Side-chain edits in a minibinder against MJ0123

The target was the uncharacterized protein MJ0123 from Methanocaldococcus jannaschii.

Target sequence: MKINENKKDIKDIVNEILISLNINESINIEIKPMKQKIASFSFKTKTLRLNKYVVENFDEELLHYIILHELIHFKIKSINHGIKFENELRNYFSKNECDEIELKIIQKLI

Starting binder sequence: DDEEEMAILAAILEPLLARLRRLEKASESGSPRTIRRVRRAKATLNPFAKEFLSLAGVSVSAD

Structure prediction before any mutation:
């Protein structure tokens, strides 16, 4: 049986990030068509929603960033980008690296 | 609404991204002046980029 050569399964990426963030809570993962959002997280239902087009068409670098960003919000229980958010993100990416990844995401969306 | 705001921001971002690409290519020489121009172009672009991503569902990073 042929293994998918081009990228990891999205659930594996999510699981790796949950482990890396030391998140011991389970979450729901939904992959679905979304008109305007590339991702979202619902605190009420503990659901990470990922845009189906994004999952299918963005490379692993961009998907990792998008998922990491959403899951940091879950870990710190806040939508705010204060010092807690920044400290978590800096364990993975410098400010310049974040800016570069974000520009790549924007280039694919516009 | 979010769709209209995203379209406006994309129209602002498109020429700024094009300018940034030209400056980045010129900065391959490593000259300090060219590197400073790249930094300034990114700083000009960054708030629009952050707002666009926030509307698209990716929260804005703090500096």
């Amino acid at each position: 049986m042929k293994i998918n050569e081009n990228k990891k399964d999205i659930k594996d990426i999510v699981n790796e990030i949950l482990i890396s963030l030391n998140i011991n809570e389970s979450i729901n993962i939904e992959i679905k068509p979304m008109k305007q959002k590339i991702a979202s997280f619902s605190f009420k239902t503990k659901t990470l929603r990922l845009n189906k087009y994004v999952v299918e068409n963005f490379d692993e670098e961009l998907l990792h960033y998008i998922i990491l960003h959403e899951l940091i919000h879950f870990k710190i229980k806040s939508i705010n980008h204060g010092i807690k958010f920044e400290n978590e993100l800096r364990n993975y990416f410098s400010k310049n690296e974040c800016d570069e990844i974000e520009l790549k995401i924007i280039q694919k969306l516009i | 609404d979010d769709e209209e705001e995203m379209a406006i921001l994309a129209a602002i971002l498109e020429p700024l991204l094009a300018r940034l690409r030209r400056l980045e290519k010129a900065s391959e020489s490593g000259s300090p002046r060219t590197i400073r121009r790249v930094r300034r172009a990114k700083a000009t672009l960054n708030p629009f980029a952050k707002e666009f991503l926030s509307l698209a569902g990716v929260s804005v990073s703090a500096d």

All structures and changes in binding described here were computed from models of the interface, and none was measured.

The first variant combined Phe52→Tyr and Leu55→Phe in the binder's second helix. Phe52 had rested against target Leu109 and Ile110, and the Leu55 backbone had hydrogen-bonded to target Lys37. This binder was predicted to slightly outperform the starting design and became the baseline. Tyr52 additionally reached target Ile106, while Phe55 kept the backbone bond. Broader coverage of the nonpolar surface may have helped, although the edits were not separated.

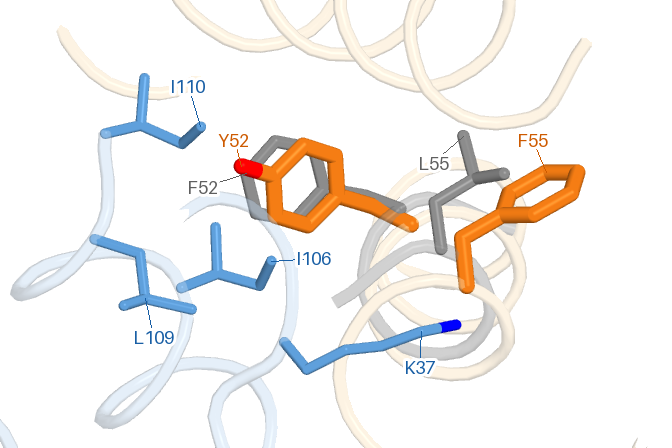
Phe52→Tyr and Leu55→Phe with target Lys37, Ile106, Leu109 and Ile110, with old side chains in gray, new ones in orange and target residues in blue. In every panel, a dashed line is a polar contact in that particular model; the description keeps to bonds found in a majority of the models.

Ser59→Pro replaced a residue in the binder's C-terminal loop that had no stable contact with the target. The edit reduced predicted binding and was dropped. Pro59 lay against target His81 and made backbone hydrogen bonds to His69 and His81. These gains did not explain the decline, though proline may have restricted the loop unfavorably.

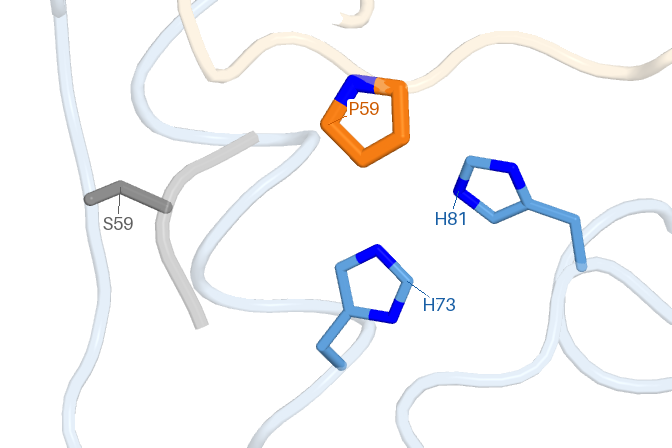
Ser59→Pro near target His73 and His81, with the old binder overlaid on the new pose.

Leu13→Met was paired with Ala56→Trp. Leu13, in the first helix, had touched target Ile106 and Ile110, while Ala56, in the second, had packed against target Ile38 and formed a backbone-to-backbone hydrogen bond with it. The pair yielded a looser binder in the model and was set aside. Met13 kept both contacts. Trp56 spread over target Gln36, Lys37, Ile38 and Leu109, but the backbone bonds from binder positions 55 and 56 disappeared, suggesting that the bulky ring held the chains apart.

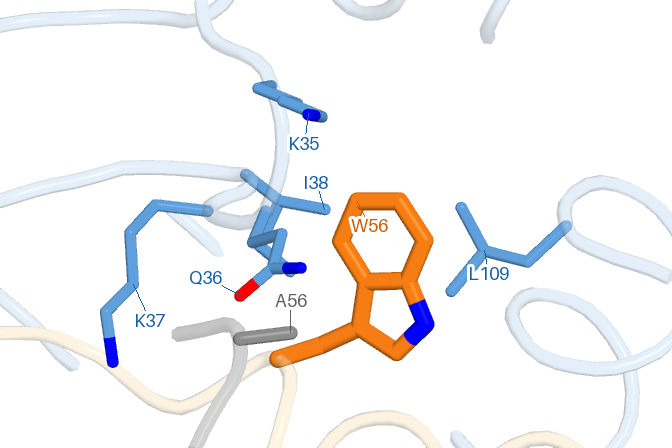
Ala56→Trp among target Lys35, Gln36, Lys37, Ile38 and Leu109.

Gly57→Asp altered a loop residue that had only grazed target Ala39, His69 and Glu70. The variant was predicted to fall far short of the baseline and was discarded. It could not be placed reliably on the target. Glycine allows backbone angles and close approaches that other residues resist, and a carboxylate near target Glu70 may have added repulsion.

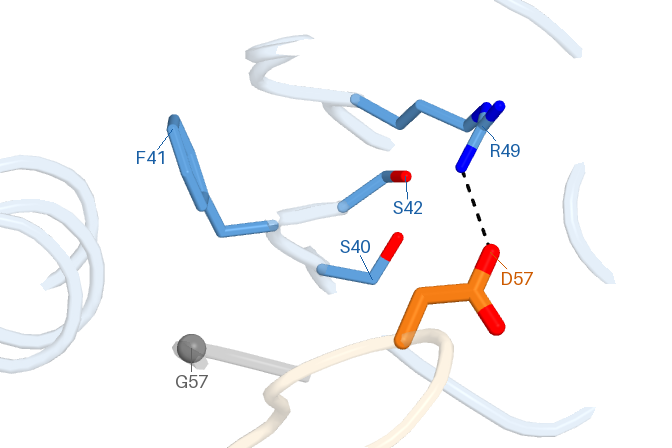
Gly57→Asp with target Ser40, Phe41, Ser42 and Arg49, the old binder overlaid on the new pose.

Glu51→Arg in the second helix and Val60→Ser in the loop changed two residues without persistent target contacts. They left predicted binding about the same, and the baseline stood. Arg51 found no partner, and Ser60 merely brushed target Lys37, Phe41, Ser42 and Ile79. Binder Ser59 gained contacts while the first helix lost some, possibly an even exchange.

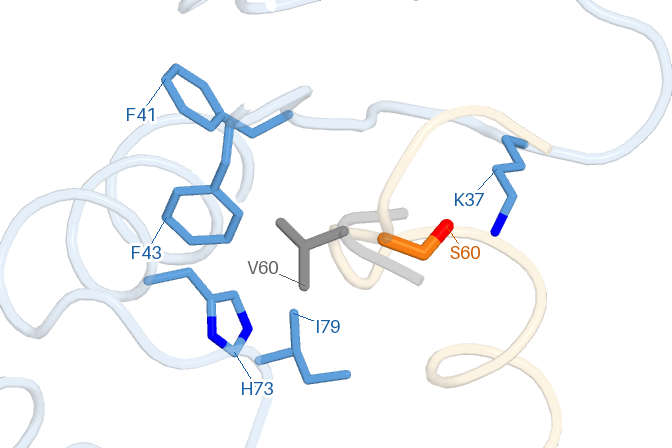
Val60→Ser near target Lys37, Phe41, Phe43, His73 and Ile79.

Glu24→His came with Tyr52→Ser. Glu24, in the first helix, had scarcely reached target Gln107, whereas Tyr52 had covered target Ile106, Leu109 and Ile110. The edits yielded a far looser predicted binder and were not kept. No dependable bound arrangement emerged. Removing an aromatic ring from a nonpolar patch was a plausible cause, although His24 could not be excluded.

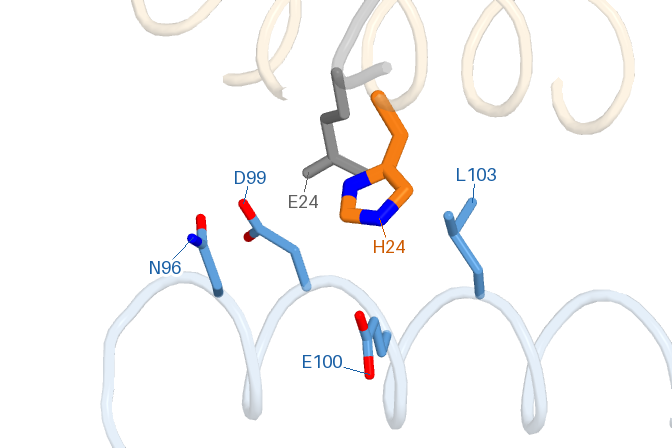
Glu24→His with target Asn96, Asp99, Glu100 and Leu103, the old binder overlaid on the new pose.

Phe55→Leu and Ala56→Leu changed the residues whose backbones bonded to target Lys37 and Ile38. This binder underperformed the baseline in the model and was dropped. Both bonds survived, but binder Leu13 and Ala49 lost contact with target Ile106. As with tryptophan, extra bulk at position 56 may have disturbed the fit, though the reversal at 55 could also have contributed.

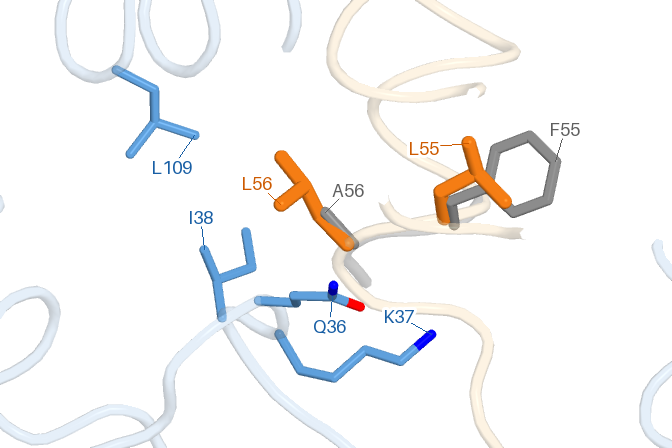
Phe55→Leu and Ala56→Leu beside target Gln36, Lys37, Ile38 and Leu109.

Met6→Ala shortened a first-helix side chain that had leaned on target Gln36. The edit sharply reduced predicted binding and was rejected. Ala6 made no lasting contact, binder Glu3 stopped packing against target Gln36, and the backbone bond to target Ile38 passed from binder Ala56 to Gly57. The long methionine therefore seemed to hold this part of the interface in register.

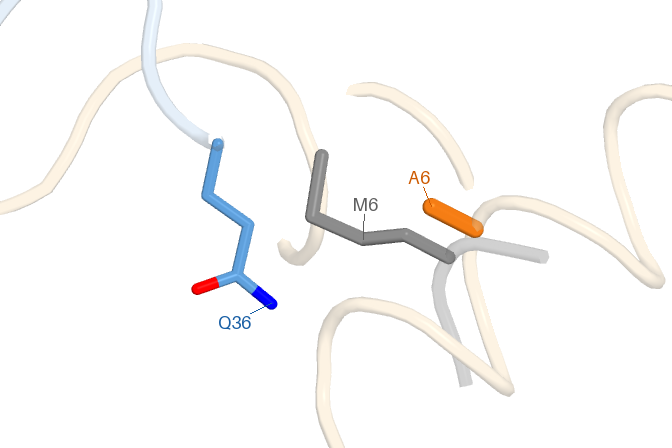
Met6→Ala beside target Gln36.

Asn46→Arg was combined with Ser59→Tyr. Asn46, in the second helix, had hydrogen-bonded to target Asp99, and Ser59 had lacked a regular partner. The result was a binder predicted to be roughly equivalent to the baseline, which was retained. Arg46 formed a salt bridge with target Asp99, and Tyr59 engaged target His69 and His81. Exposed polar contacts often barely repay the cost of shedding water, which may explain the absence of a gain.

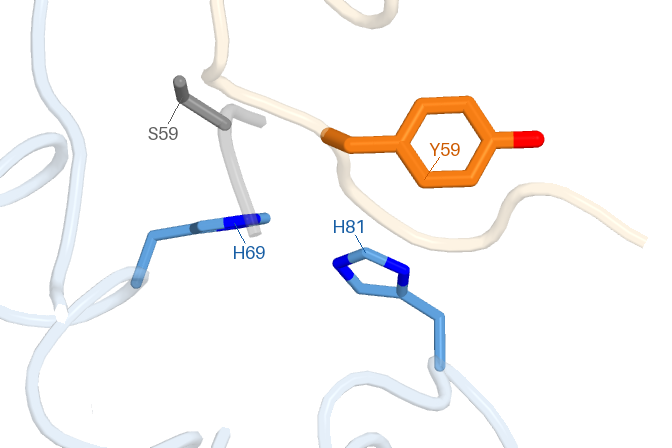
Ser59→Tyr near target His69 and His81, with the old binder overlaid on the new pose.

Ala49→Ile enlarged a second-helix residue that had touched only target Ile106. The variant was predicted to outperform the baseline and replaced it. Ile49 reached target Glu102 and Leu103 as well as Ile106, and binder Leu20 took over from Leu45 against Leu103. The branched hydrocarbon probably filled space along the target helix that a methyl group had left empty.

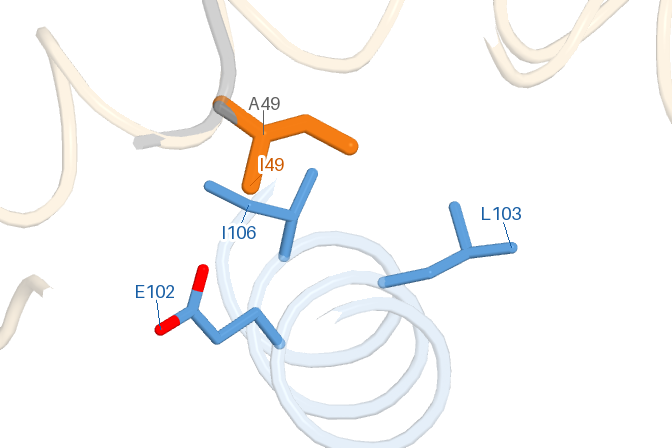
Ala49→Ile against target Glu102, Leu103 and Ile106.

Phe55→Trp changed a residue that had met target Lys37 through its backbone. The edit did not appreciably alter predicted binding and was not adopted. Trp55 kept that bond and added no contact of its own, while the neighboring loop traded some partners. The identity of the ring apparently mattered little where the main chain made the contact.

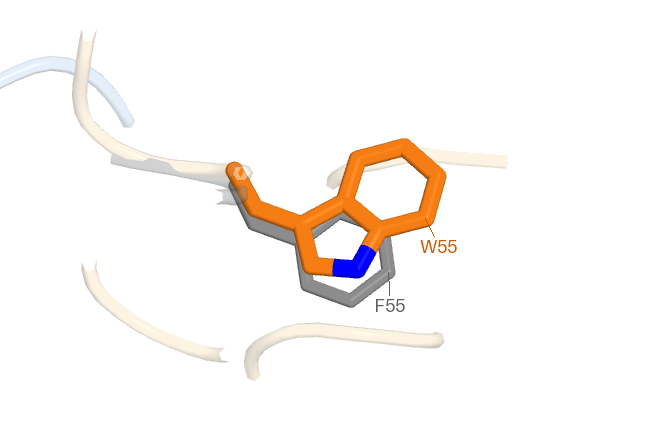
Phe55→Trp, with no target residue close enough to be drawn.

Met6→Asn and Glu14→Phe replaced first-helix residues that had lain against target Gln36 and Ile110, respectively. Together they yielded a much looser binder in the model and were discarded. The complex was too uncertain for contacts to be assigned. The result agreed with the earlier cost of removing Met6, but the share due to Phe14 remained unknown.

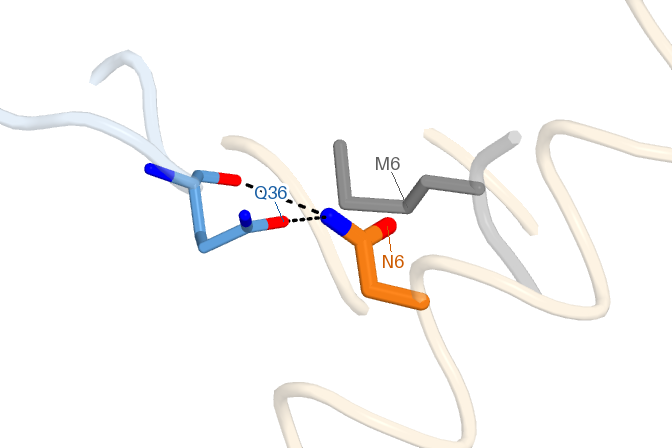
Met6→Asn beside target Gln36.

Lys50→Arg accompanied Ser61→Asn. Lys50, in the second helix, had formed salt bridges with target Asp99 and Glu102, and Ser61 in the loop had no consistent contact. This binder was predicted to underperform the baseline and was set aside. Arg50 kept both bridges and added one to target Glu86, but approached the target's positive Arg90 and Lys95. Asn61 reached target Ser42 and Arg49. The binder shifted, and its Val58 left target Ile38 and His69, so repulsion and lost packing may have outweighed the gains.

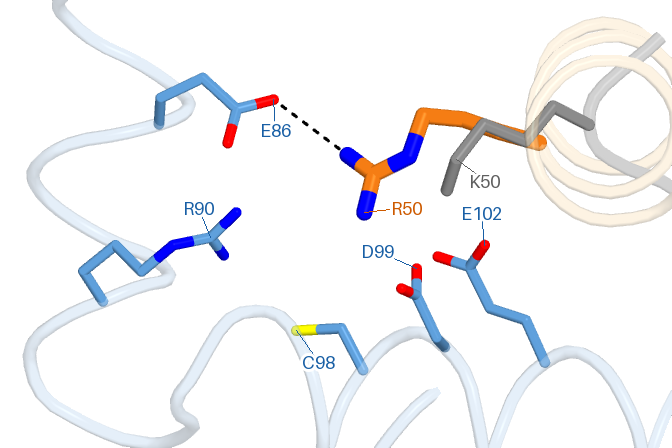
Lys50→Arg among target Glu86, Arg90, Cys98, Asp99 and Glu102.

Leu17→Phe was tried with Ile49→Ala. Leu17, in the first helix, had contacted target Ile106 and Ile110, and Ile49 had spanned target Glu102, Leu103 and Ile106. The edits greatly reduced predicted binding and were dropped. The model found no convincing placement. Because Ala49 had been tolerated in earlier designs, the collapse pointed to Phe17, whose rigid ring perhaps did not fit the space that leucine had occupied.

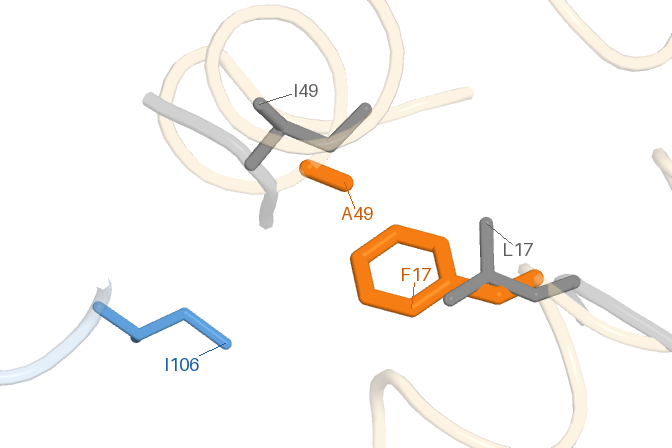
Leu17→Phe and Ile49→Ala with target Ile106, the old binder overlaid on the new pose.

Val58→Leu and Ser61→Gly both fell in the loop. Val58 had sat among target Ile38, Tyr65, Ile66 and His69, while Ser61 had no settled partner. The pair yielded a slightly tighter predicted binder, which became the baseline. Leu58 kept all four contacts and added a backbone hydrogen bond to target His69, and binder Ser59 gained one to target His73. Leucine may have filled this largely nonpolar pocket better, although Gly61, itself without stable contacts, could have helped the loop settle.

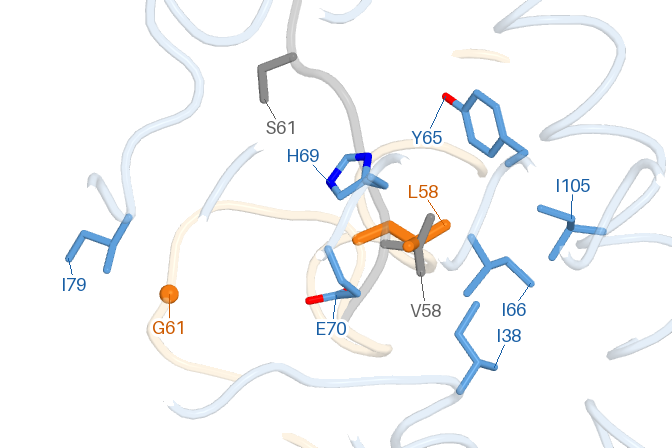
Val58→Leu and Ser61→Gly with target Ile38, Tyr65, Ile66, His69, Glu70, Ile79 and Ile105.

Lys42→Met was joined by Gly57→Tyr. Lys42, in the second helix, had formed a salt bridge with target Glu100 and rested on Leu103, while Gly57 had skimmed target Lys37, Ala39 and Glu70. The variant was predicted to perform far below the baseline and was rejected. It gave no trustworthy complex. Methionine could not supply the salt bridge, and a second large loss on replacing Gly57 suggested a need for glycine, but neither edit was isolated.

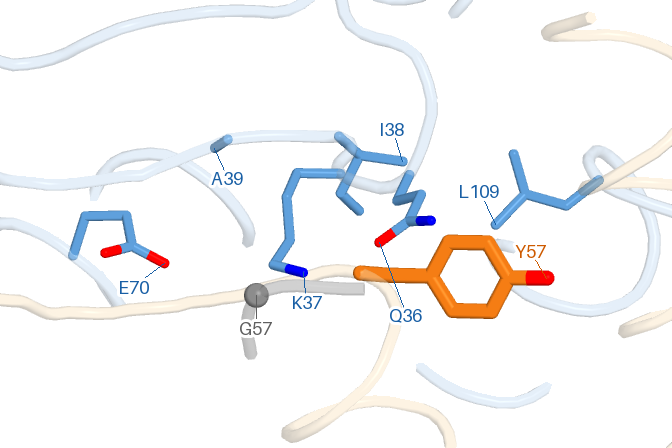
Gly57→Tyr near target Gln36, Lys37, Ile38, Ala39, Glu70 and Leu109.

Leu58→His and Ser59→Gln changed adjacent loop residues. Leu58 had occupied the pocket of target Ile38, Tyr65, Ile66 and His69, and Ser59 had made backbone bonds to target His69 and His73. The edits reduced predicted binding, and the baseline stood. The new residues hydrogen-bonded to target Ala39, His69, Glu70, His73 and His81, but His58 no longer touched Tyr65 or Ile66. The polar bonds apparently did not make up for the lost nonpolar packing.

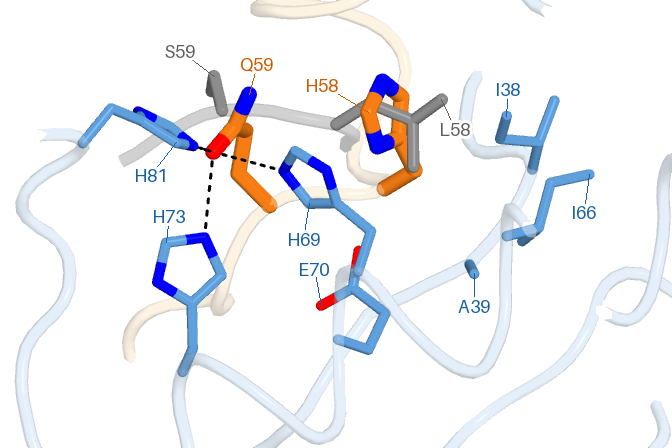
Leu58→His and Ser59→Gln among target Ile38, Ala39, Ile66, His69, Glu70, His73 and His81.

The best design of the series carried Ala49→Ile, Phe52→Tyr, Leu55→Phe, Val58→Leu and Ser61→Gly. It was predicted to bind far better than the starting design, with a confidently modelled interface.

Final binder sequence: DDEEEMAILAAILEPLLARLRRLEKASESGSPRTIRRVRRAKATLNPFIKEYLSFAGLSVGAD

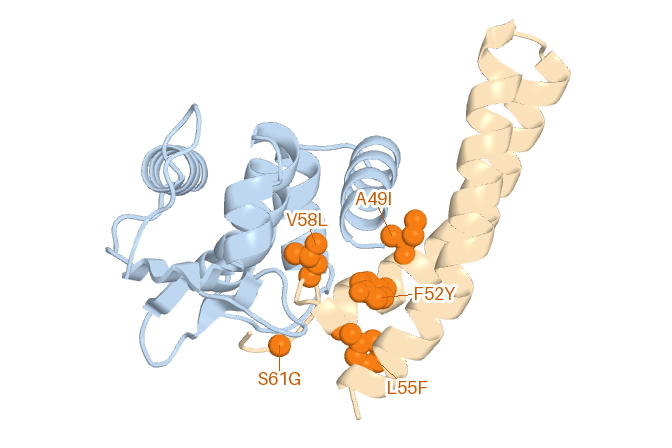
The whole final complex, with the target in pale blue, the binder in pale orange and the side chains that differ from the start as orange spheres.

Taken together, the predictions favored a binder that covered target Leu103, Ile106 and Ile110 with well-fitted, largely nonpolar side chains: isoleucine at binder position 49, an aromatic ring at 52, and leucines at 13, 17, 20 and 53. Ile49 had the clearest support, having improved predicted binding as a single edit. Beside this patch, binder Lys42 and Lys50 complemented the target's acidic Asp99, Glu100 and Glu102. Along target Gln36 to Ile38, the preferred binder had methionine at 6, backbone hydrogen bonds from 55 and a small alanine at 56, followed by glycine at 57 and leucine at 58 in the pocket by target Tyr65 and Ile66.

The predictions disfavored shortening binder Met6, replacing Gly57 and placing proline at 59. On evidence from paired edits, they also argued against bulk at 17 or 56, a small polar residue at 52 and a polar one at 58. Variants that added hydrogen bonds or salt bridges at the rim while giving up packing brought no predicted gain.